Nanobody Substitutions Against a Cysteine Methyltransferase

The surface this nanobody covers is made of short helices and the loops between them, where aromatic and aliphatic side chains lie among polar groups. It belongs to a cysteine methyltransferase from Kosmotoga sp., and the sequence may be just one domain. Every structure here is predicted, and every verdict on binding comes from scoring those modelled interfaces, with nothing measured.

Target sequence: MQKRSLFKKIYDAVKLIPAGRVTTYGQIGKYIGCSAKYVGYALSSLNRSDVPWHRVINSKGRISIKNIEGYYLQRQLLEQEGIIFKEDNSVDLEQYIYKFDNIEHNILE

Starting nanobody: QVQLVESGGGLVQAGGSLRLSCAASGRTLSNDAFGWFRQAPGKEREFVAVVYEPYGLIDYAHSVKGRFTISRDNAKNTVYLQMNSLKPEDTAVYYCAVIPPNPGFDAETYWGQGTQVTVSS

The predicted pose of the binder on its target:
């Protein structure tokens, strides 16, 4: 299937994540059937405002953006939604993780 | 390519007010956050204020909350920083920033050249 079809599936999956929850690039990749790296690529290619890209973080519970202004933006969006960062700048994934399930995956089509 | 032009800086007595403007051009910026940052001599650039409309984010550094107000005029593609009750510690070069969404990768942030704000005691 074409690259743009896969991007749409990734974006639709990210739209399922409610405010106050997060998931990881790897969890989306497992749900869609692609690599965590490809998920990151799709999200960095966003040009639409209806996808909550800020709710996707890495498997260590940390924001992956390297520059300070982008890091700050994602952190503030998450904190606005009630997510609390630890002193080491990670979040408690067990508390905040949104897990996809097979029923929802089938419905997304 | 986004071009940012700040204006409105200057010298003001403590307790006074200034209004900074940042006019953006180049492309539609509806998916981008607008931020103000500042840098005093010998210090690192620090966050001042941000607005990001898609998720209703308006936030301020603790040191300016209640005194500064960020606002945006989408028709003019311009963001403002109203600075009231200014203090000598607010003295800095103020930079406008346009921050695109870029989860997990480097974002291409656009910065203005800065405008000097000096608050005399």
């Amino acid at each position: 299937m074409q690259k743009r079809s896969l991007f749409k599936k990734i974006y639709d999956a990210v739209k399922l994540i409610p405010a106050g929850r997060v998931t990881t690039y790897g969890q989306i990749g497992k749900y869609i059937g692609c690599s965590a790296k490809y998920v990151g690529y799709a999200l960095s290619s966003l040009n639409r405002s209806d996808v909550p890209w800020h709710r996707v973080i890495n498997s260590k519970g940390r924001i992956s953006i390297k520059n300070i202004e982008g890091y700050y933006l994602q952190r503030q969006l998450l904190e606005q939604e009630g997510i609390i960062f630890k002193e080491d700048n990670s979040v408690d994934l067990e508390q905040y993780i949104y897990k996809f399930d097979n029923i929802e995956h089938n419905i997304l089509e | 390519q986004v071009q940012l032009v700040e204006s409105g800086g200057g010298l003001v007595q403590a307790g006074g007010s200034l209004r900074l403007s940042c006019a953006a051009s180049g492309r539609t910026l509806s998916n981008d956050a607008f931020g103000w940052f500042r840098q005093a001599p010998g210090k690192e650039r620090e966050f001042v204020a941000v607005v990001y409309e898609p998720y209703g984010l308006i936030d301020y550094a603790h040191s300016v909350k209640g005194r500064f107000t960020i606002s945006r005029d989408n028709a003019k593609n311009t963001v403002y920083l109203q600075m009231n009750s200014l203090k000598p510690e607010d003295t800095a070069v103020y930079y406008c920033a346009v921050i695109p969404p870029n989860p997990g990768f480097d974002a291409e942030t656009y910065w203005g050249q800065g405008t000097q704000v000096t608050v005399s005691s």

Residues are numbered sequentially along each chain, not by an antibody scheme. All substitutions are in the binder, and each variant is built on and compared with the running best, initially the starting nanobody.

1. What follows from changing asparagine 31 to glutamate, glycine 56 to alanine, asparagine 102 to phenylalanine and proline 103 to alanine? Predicted binding is reduced. Phe102 broadens CDR3 packing to target Tyr25 and Leu43, but Ala103 loses proline's hold on target Leu43 and Trp53. In CDR1, Glu31 gives up hydrogen bonds to the target backbone at Asn47 and Ser49. The losses may outweigh the gain.

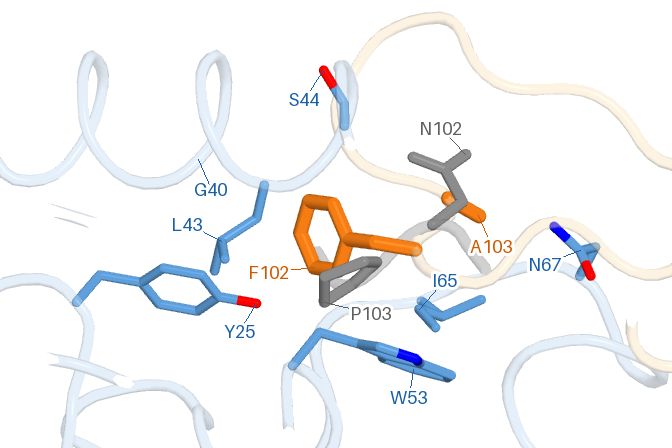
Asparagine 102 to phenylalanine and proline 103 to alanine near target Tyr25, Leu43 and Trp53, with old side chains gray, new ones orange and target residues blue. Only one of the repeated predictions is pictured each time, with dashes for its possible hydrogen bonds; the text goes by what most predictions agree on, which may be fewer bonds.

2. How does proline 101 to tyrosine, in CDR3, fare? It is predicted to be advantageous and becomes the running best. Proline rested against target Trp53. Tyrosine hydrogen-bonds to that residue through its backbone, and both packs and hydrogen-bonds along the target loop from Leu46 to Arg48. A longer, polar-tipped ring probably reaches surface that proline cannot.

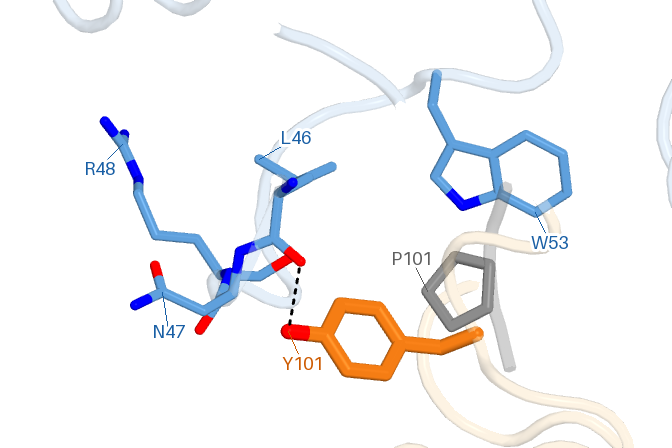
Proline 101 to tyrosine beside target Leu46, Asn47, Arg48 and Trp53.

3. What about valine 50 to tyrosine, tyrosine 52 to leucine, leucine 57 to glutamine and threonine 109 to tyrosine? The variant is far inferior by the score, with no reliable placement on the target. It removes the hydrogen bonds from Tyr52, in CDR2, to target Trp53 and from Thr109, in CDR3, to target Asn67 and Glu69. Either loss could contribute.

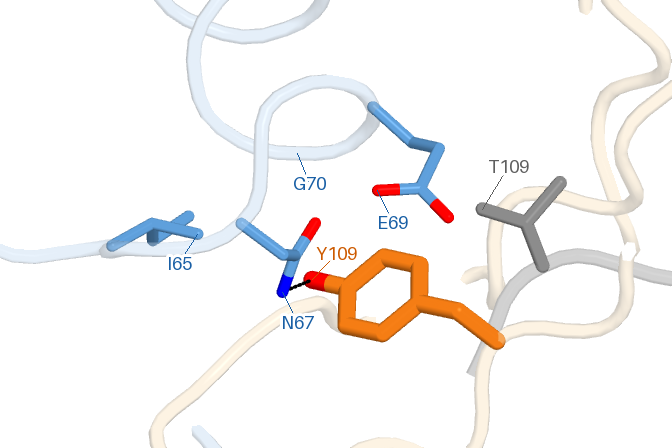
Threonine 109 to tyrosine near target Asn67 and Glu69.

4. What happens with tyrosine 52 to aspartate, tyrosine 55 to arginine, phenylalanine 105 to glycine and aspartate 106 to serine? Predicted binding is greatly reduced, and the pose is uncertain. Tyr52 lay against target Leu73 and Leu77, a greasy patch that seems ill suited to a carboxylate, while Tyr55 covered target Pro52 and His54. The four effects cannot be separated.

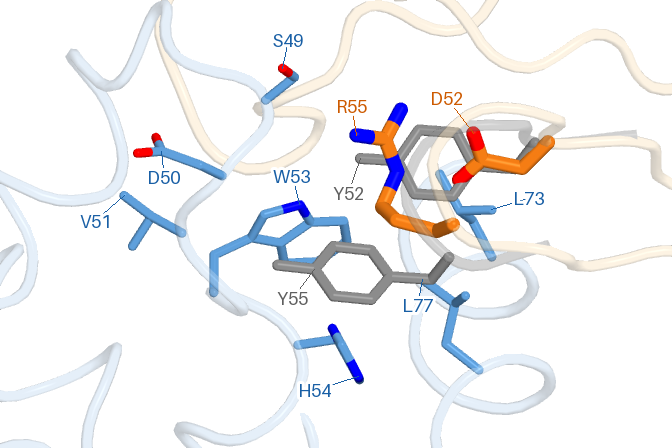
Tyrosine 52 to aspartate and tyrosine 55 to arginine near target Trp53, His54, Leu73 and Leu77.

5. Suppose the substitutions are alanine 33 to isoleucine, leucine 57 to phenylalanine, tyrosine 101 to glycine and proline 103 to glutamate? They are predicted to be severely damaging, leaving no trustworthy complex. Glycine cannot supply Tyr101's side-chain contacts, and glutamate brings charge where Pro103 met target Trp53, Ile65 and Gly70. Extra bulk at 33 and 57 might also crowd the target helix.

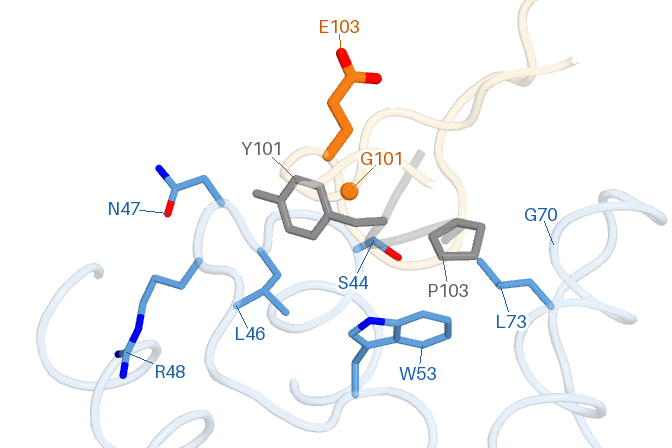
Tyrosine 101 to glycine and proline 103 to glutamate, overlaid on the earlier pose near target Leu46, Arg48 and Trp53.

6. Where do asparagine 31 to threonine, alanine 33 to serine, glycine 56 to serine and isoleucine 99 to leucine lead? The result is a much poorer predicted binder whose position is unresolved. Ala33 and Ile99 both touched target Leu73, so added polarity or altered branching could spoil that fit. The other two residues made only glancing contact.

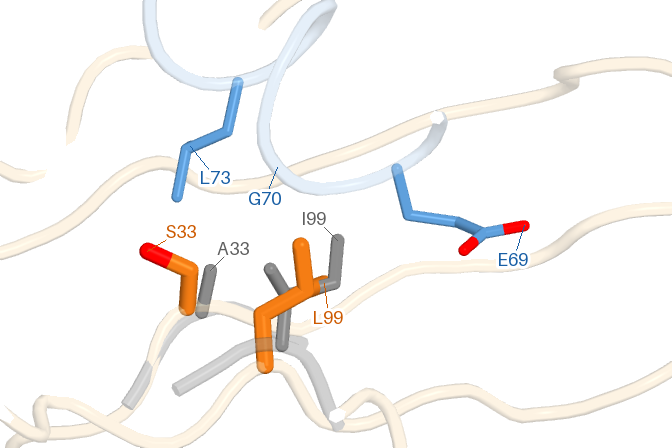
Isoleucine 99 to leucine and alanine 33 to serine, overlaid on the earlier pose near target Glu69 and Leu73.

7. How do phenylalanine 34 to methionine, tyrosine 55 to arginine, proline 100 to histidine and proline 103 to glycine perform together? Predicted binding is improved, and all four enter the running best. Gly103 trades proline's packing for a backbone hydrogen bond to target Tyr25, while Tyr101 shifts onto target Trp53, Ile65 and Gly70. Removing two prolines may let CDR3 resettle. Binder Arg55 loses a hydrogen bond to target Val51 and adds packing on target Leu77, despite the like charge of the target's own Arg55 nearby. Met34 and His100 make no steady contact, and no single substitution can be credited.

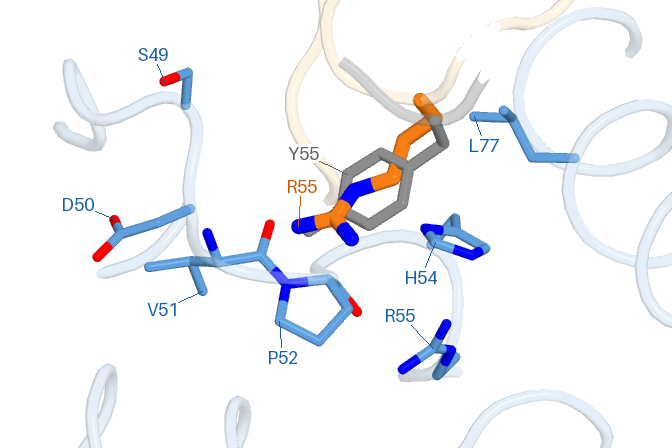
Tyrosine 55 to arginine near target Pro52, His54, Arg55 and Leu77.

8. What does glycine 104 to methionine do? It is predicted to be strongly damaging. Glycine brushed target Tyr25, Gly40, Leu43, Ser44 and Ile65, whereas methionine finds no lasting partner, and Tyr101 loses target Gly70 and Gln74. A long side chain may not fit this part of CDR3.

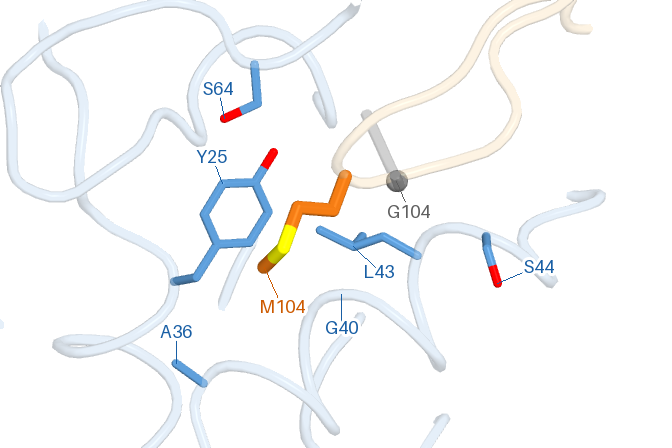
Glycine 104 to methionine near target Tyr25, Gly40, Leu43 and Ser44.

9. What comes of tyrosine 52 to glutamine, glycine 103 to proline, phenylalanine 105 to isoleucine and threonine 109 to serine? By the score this variant is far inferior, and it cannot be placed with confidence. It removes aromatic rings from against target Trp53 and Tyr25, and proline lacks the backbone NH that Gly103 offers for hydrogen bonding. Several causes are plausible.

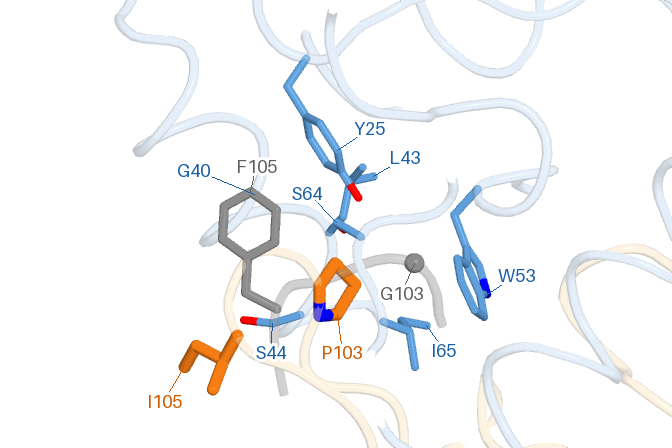
Phenylalanine 105 to isoleucine and glycine 103 to proline near target Tyr25, Gly40 and Ser44.

10. And glycine 103 to proline with aspartate 106 to alanine? Predicted binding is sharply reduced. Pro103 meets target Leu43 but loses the hydrogen bond to target Tyr25, and neighbouring Asn102 loses its bonds to the target backbone at Leu43 and Leu46. Ala106 drops aspartate's light contacts. A change in loop shape is a likely explanation.

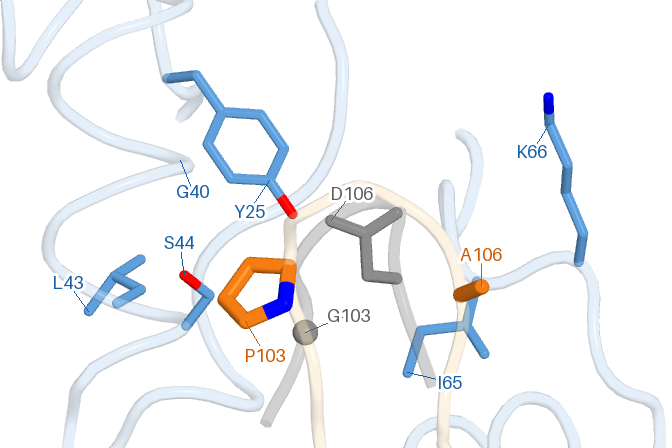
Glycine 103 to proline and aspartate 106 to alanine near target Tyr25, Leu43 and Ser44, with the old binder overlaid on the new pose.

11. How does valine 50 to phenylalanine fare alongside glycine 103 to alanine? The pair gives a far poorer predicted binder. Phe50 turns a faint contact into packing on target Leu73 and Gln76, and Asp106 gains hydrogen bonds. However, Ala103 no longer bonds to target Tyr25, and Tyr101 leaves target Gly70 and Gln74. Either substitution might displace CDR3.

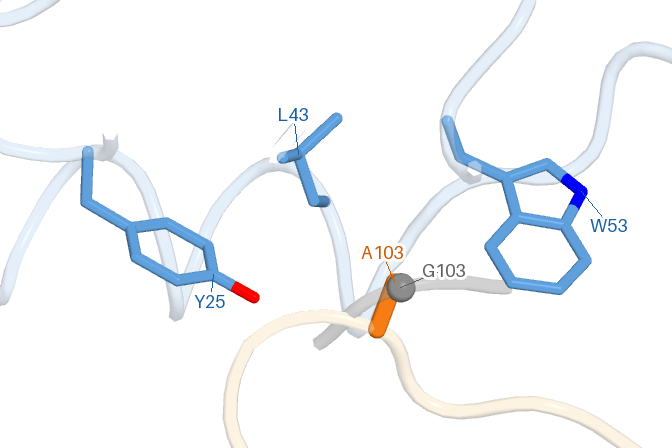
Glycine 103 to alanine near target Tyr25, Leu43 and Trp53.

12. What if tyrosine 52 goes to phenylalanine, leucine 57 to phenylalanine, glycine 103 to glutamate and glycine 104 to threonine? Predicted binding is much reduced, and no dependable pose emerges. Phe52 lacks the hydroxyl available for bonding to target Trp53, Phe57 adds bulk where leucine met target Leu77, and two glycines close to the target acquire side chains. Any of these could matter.

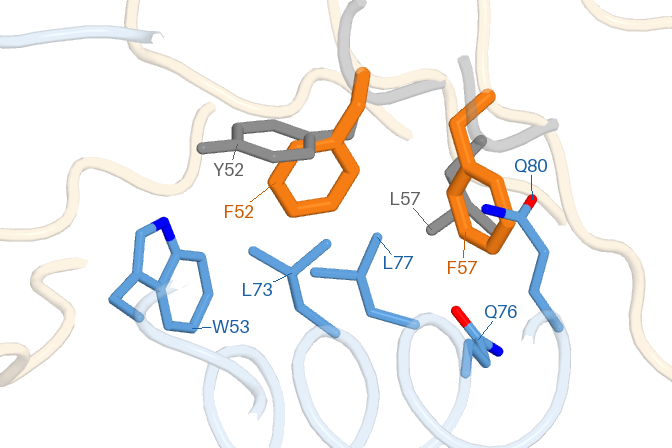
Tyrosine 52 and leucine 57 each to phenylalanine, overlaid on the earlier pose near target Trp53, Gln76 and Leu77.

13. What is the effect of tyrosine 101 to leucine? It is inferior by the score. Leucine keeps target Trp53 and reaches Leu73, but loses Ile65, Gly70 and the hydrogen bond to Gln74. Binder Asn102 also loses two hydrogen bonds. Hydrophobicity alone seems an inadequate replacement for tyrosine's shape and hydroxyl.

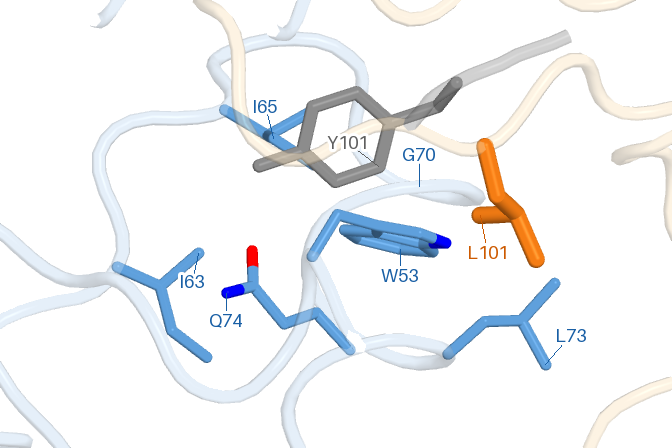
Tyrosine 101 to leucine among target Trp53, Ile65, Leu73 and Gln74.

14. What about aspartate 106 to serine alone? The substitution is predicted to be damaging. Aspartate only grazed target Ser44 and Ile65, and serine still grazes Ile65, so direct contacts explain little. Tyr101 loses target Gly70 and Gln74, suggesting an indirect effect on CDR3.

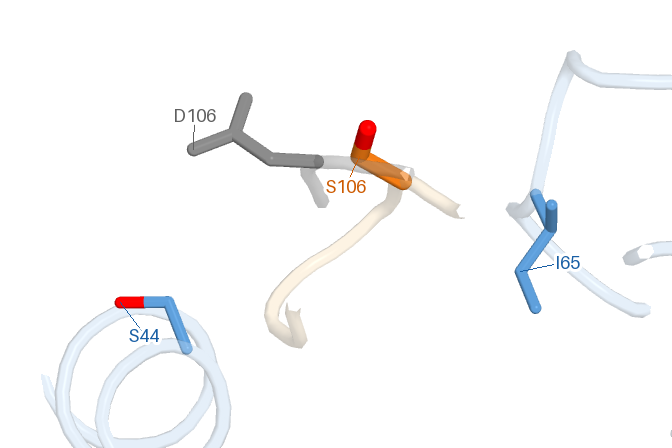
Aspartate 106 to serine near target Ser44 and Ile65.

15. What results from glycine 104 to proline with phenylalanine 105 to isoleucine? This is a better predicted binder, and both substitutions join the running best. Where glycine made light contact, Pro104 takes over Phe105's packing on target Tyr25 and Gly40. Ile105 gives up a hydrogen bond to target Ser44, but the two new residues bond backbone to backbone with target Ile65 and Lys66. This pairing may compensate for Tyr101 exchanging target Gly70 and Gln74 for Leu43.

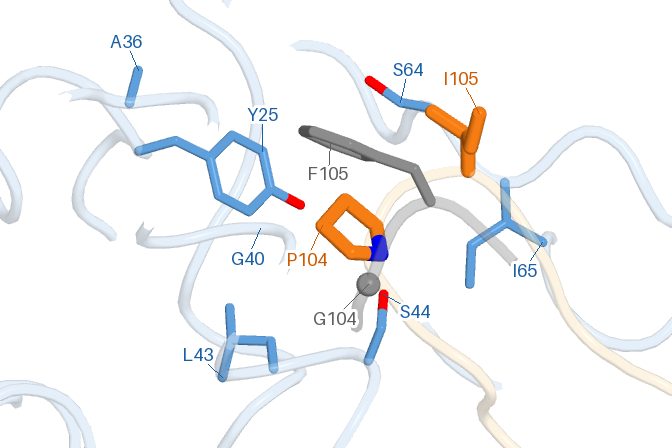
Glycine 104 to proline and phenylalanine 105 to isoleucine near target Tyr25, Gly40 and Ile65.

16. How does leucine 57 to isoleucine compare? Predicted binding is greatly reduced. Isoleucine retains target Leu77 and Gln80 but loses Gln76, and hydrogen bonds from binder Arg55 to target Gln80 and binder Asp59 to target Gln76 disappear. Branching nearer the backbone may unseat CDR2 from this helix.

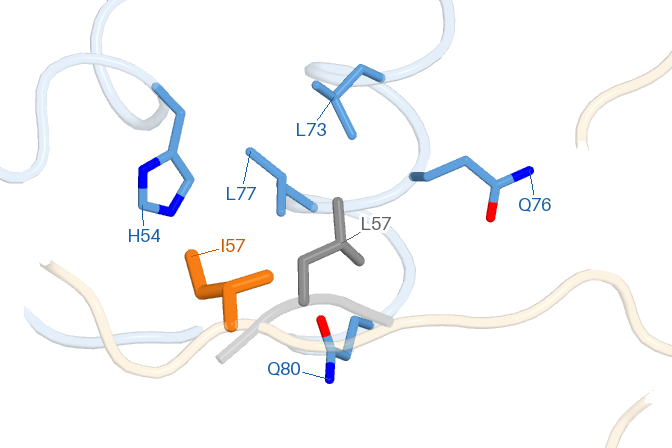
Leucine 57 to isoleucine beside target Gln76, Leu77 and Gln80.

17. What happens with serine 30 to leucine and tyrosine 101 to lysine? The variant is far inferior by the score. Leu30 loses serine's slight contact with target Ser49. Lys101 keeps target Trp53 and Ile65 and swaps Leu43 for Leu73. Its charge probably suits these nonpolar neighbours poorly, though it is not tested alone.

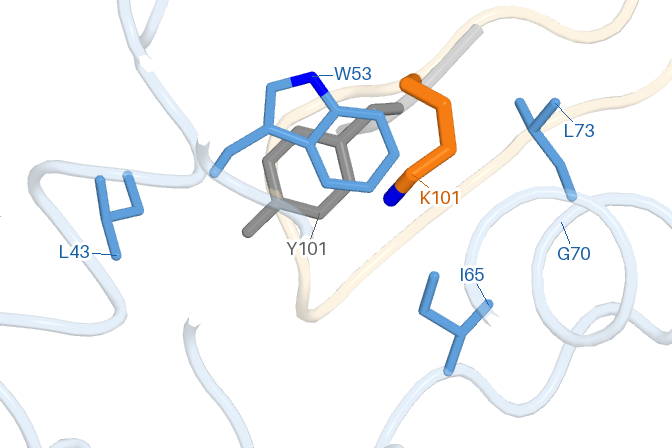
Tyrosine 101 to lysine among target Leu43, Trp53, Ile65 and Leu73.

18. What does alanine 107 to methionine bring? It is predicted to be highly damaging. Alanine packed only against target Asn67, while methionine reaches target Trp53, Ile65, Gly70 and Leu73. These gains do not explain the outcome, but Tyr101 loses target Ile65, so the two side chains may compete for space.

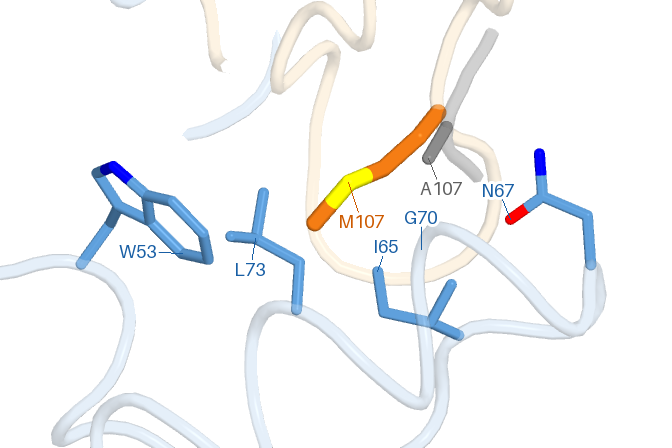
Alanine 107 to methionine near target Trp53, Ile65, Asn67 and Leu73.

19. How does proline 104 to leucine fare? It makes a much poorer predicted binder. Leucine still packs against target Tyr25 and Gly40, but the backbone hydrogen bond to target Ile65 is gone, as is Tyr101's contact with target Leu43. Proline's compact ring probably holds the loop in a shape that leucine does not.

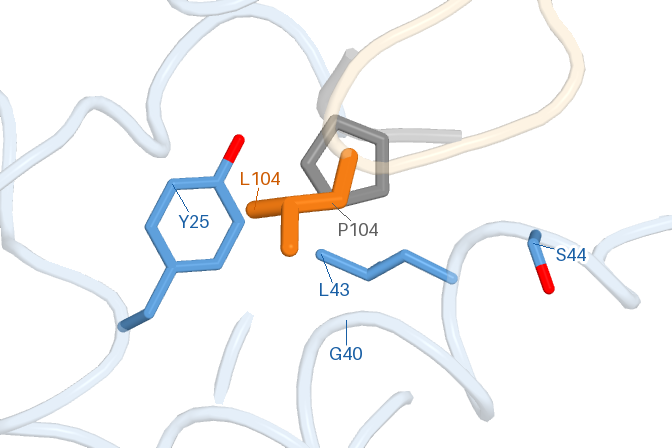
Proline 104 to leucine near target Tyr25, Gly40 and Leu43.

The best design overall is variant 15, which carries Met34, Arg55, His100, Tyr101, Gly103, Pro104 and Ile105. It is far superior to the starting nanobody by the score, and its interface is modelled with confidence.

Final nanobody: QVQLVESGGGLVQAGGSLRLSCAASGRTLSNDAMGWFRQAPGKEREFVAVVYEPRGLIDYAHSVKGRFTISRDNAKNTVYLQMNSLKPEDTAVYYCAVIHYNGPIDAETYWGQGTQVTVSS

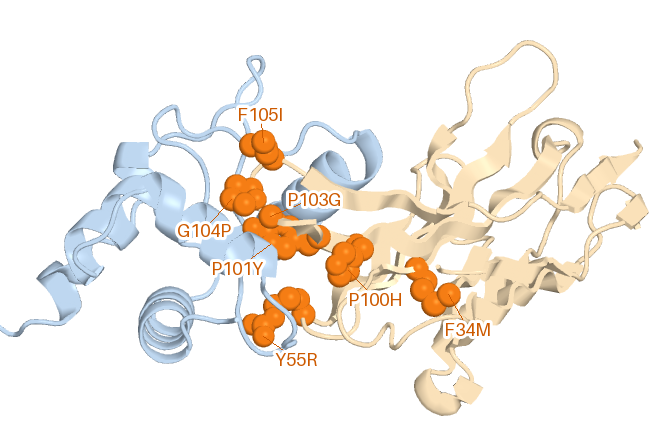
The final complex, with the target pale blue, the binder pale orange and side chains that differ from the start as orange spheres.

In CDR3, the predictions favor tyrosine at 101 against target Leu43, Trp53 and Ile65, followed by a compact turn with glycine at 103 and proline at 104. That turn covers target Tyr25 and Gly40, and the backbone at 104 and 105 pairs with target Ile65 and Lys66. Aspartate is preferred to serine at 106, and alanine to methionine at 107.

Along the target helix from Glu69 to Gln80, the predictions favor leucine at binder position 57. The model also retains nonpolar Ala33 and Ile99 on target Leu73, aromatic Tyr52 bonded to target Trp53, and Thr109 bonded to target Asn67 and Glu69, although these four are only ever changed in groups. What the predictions disfavor is a long side chain at 104 or 107, isoleucine's branching at 57, and extra packing gained at the expense of the loops' hydrogen bonds.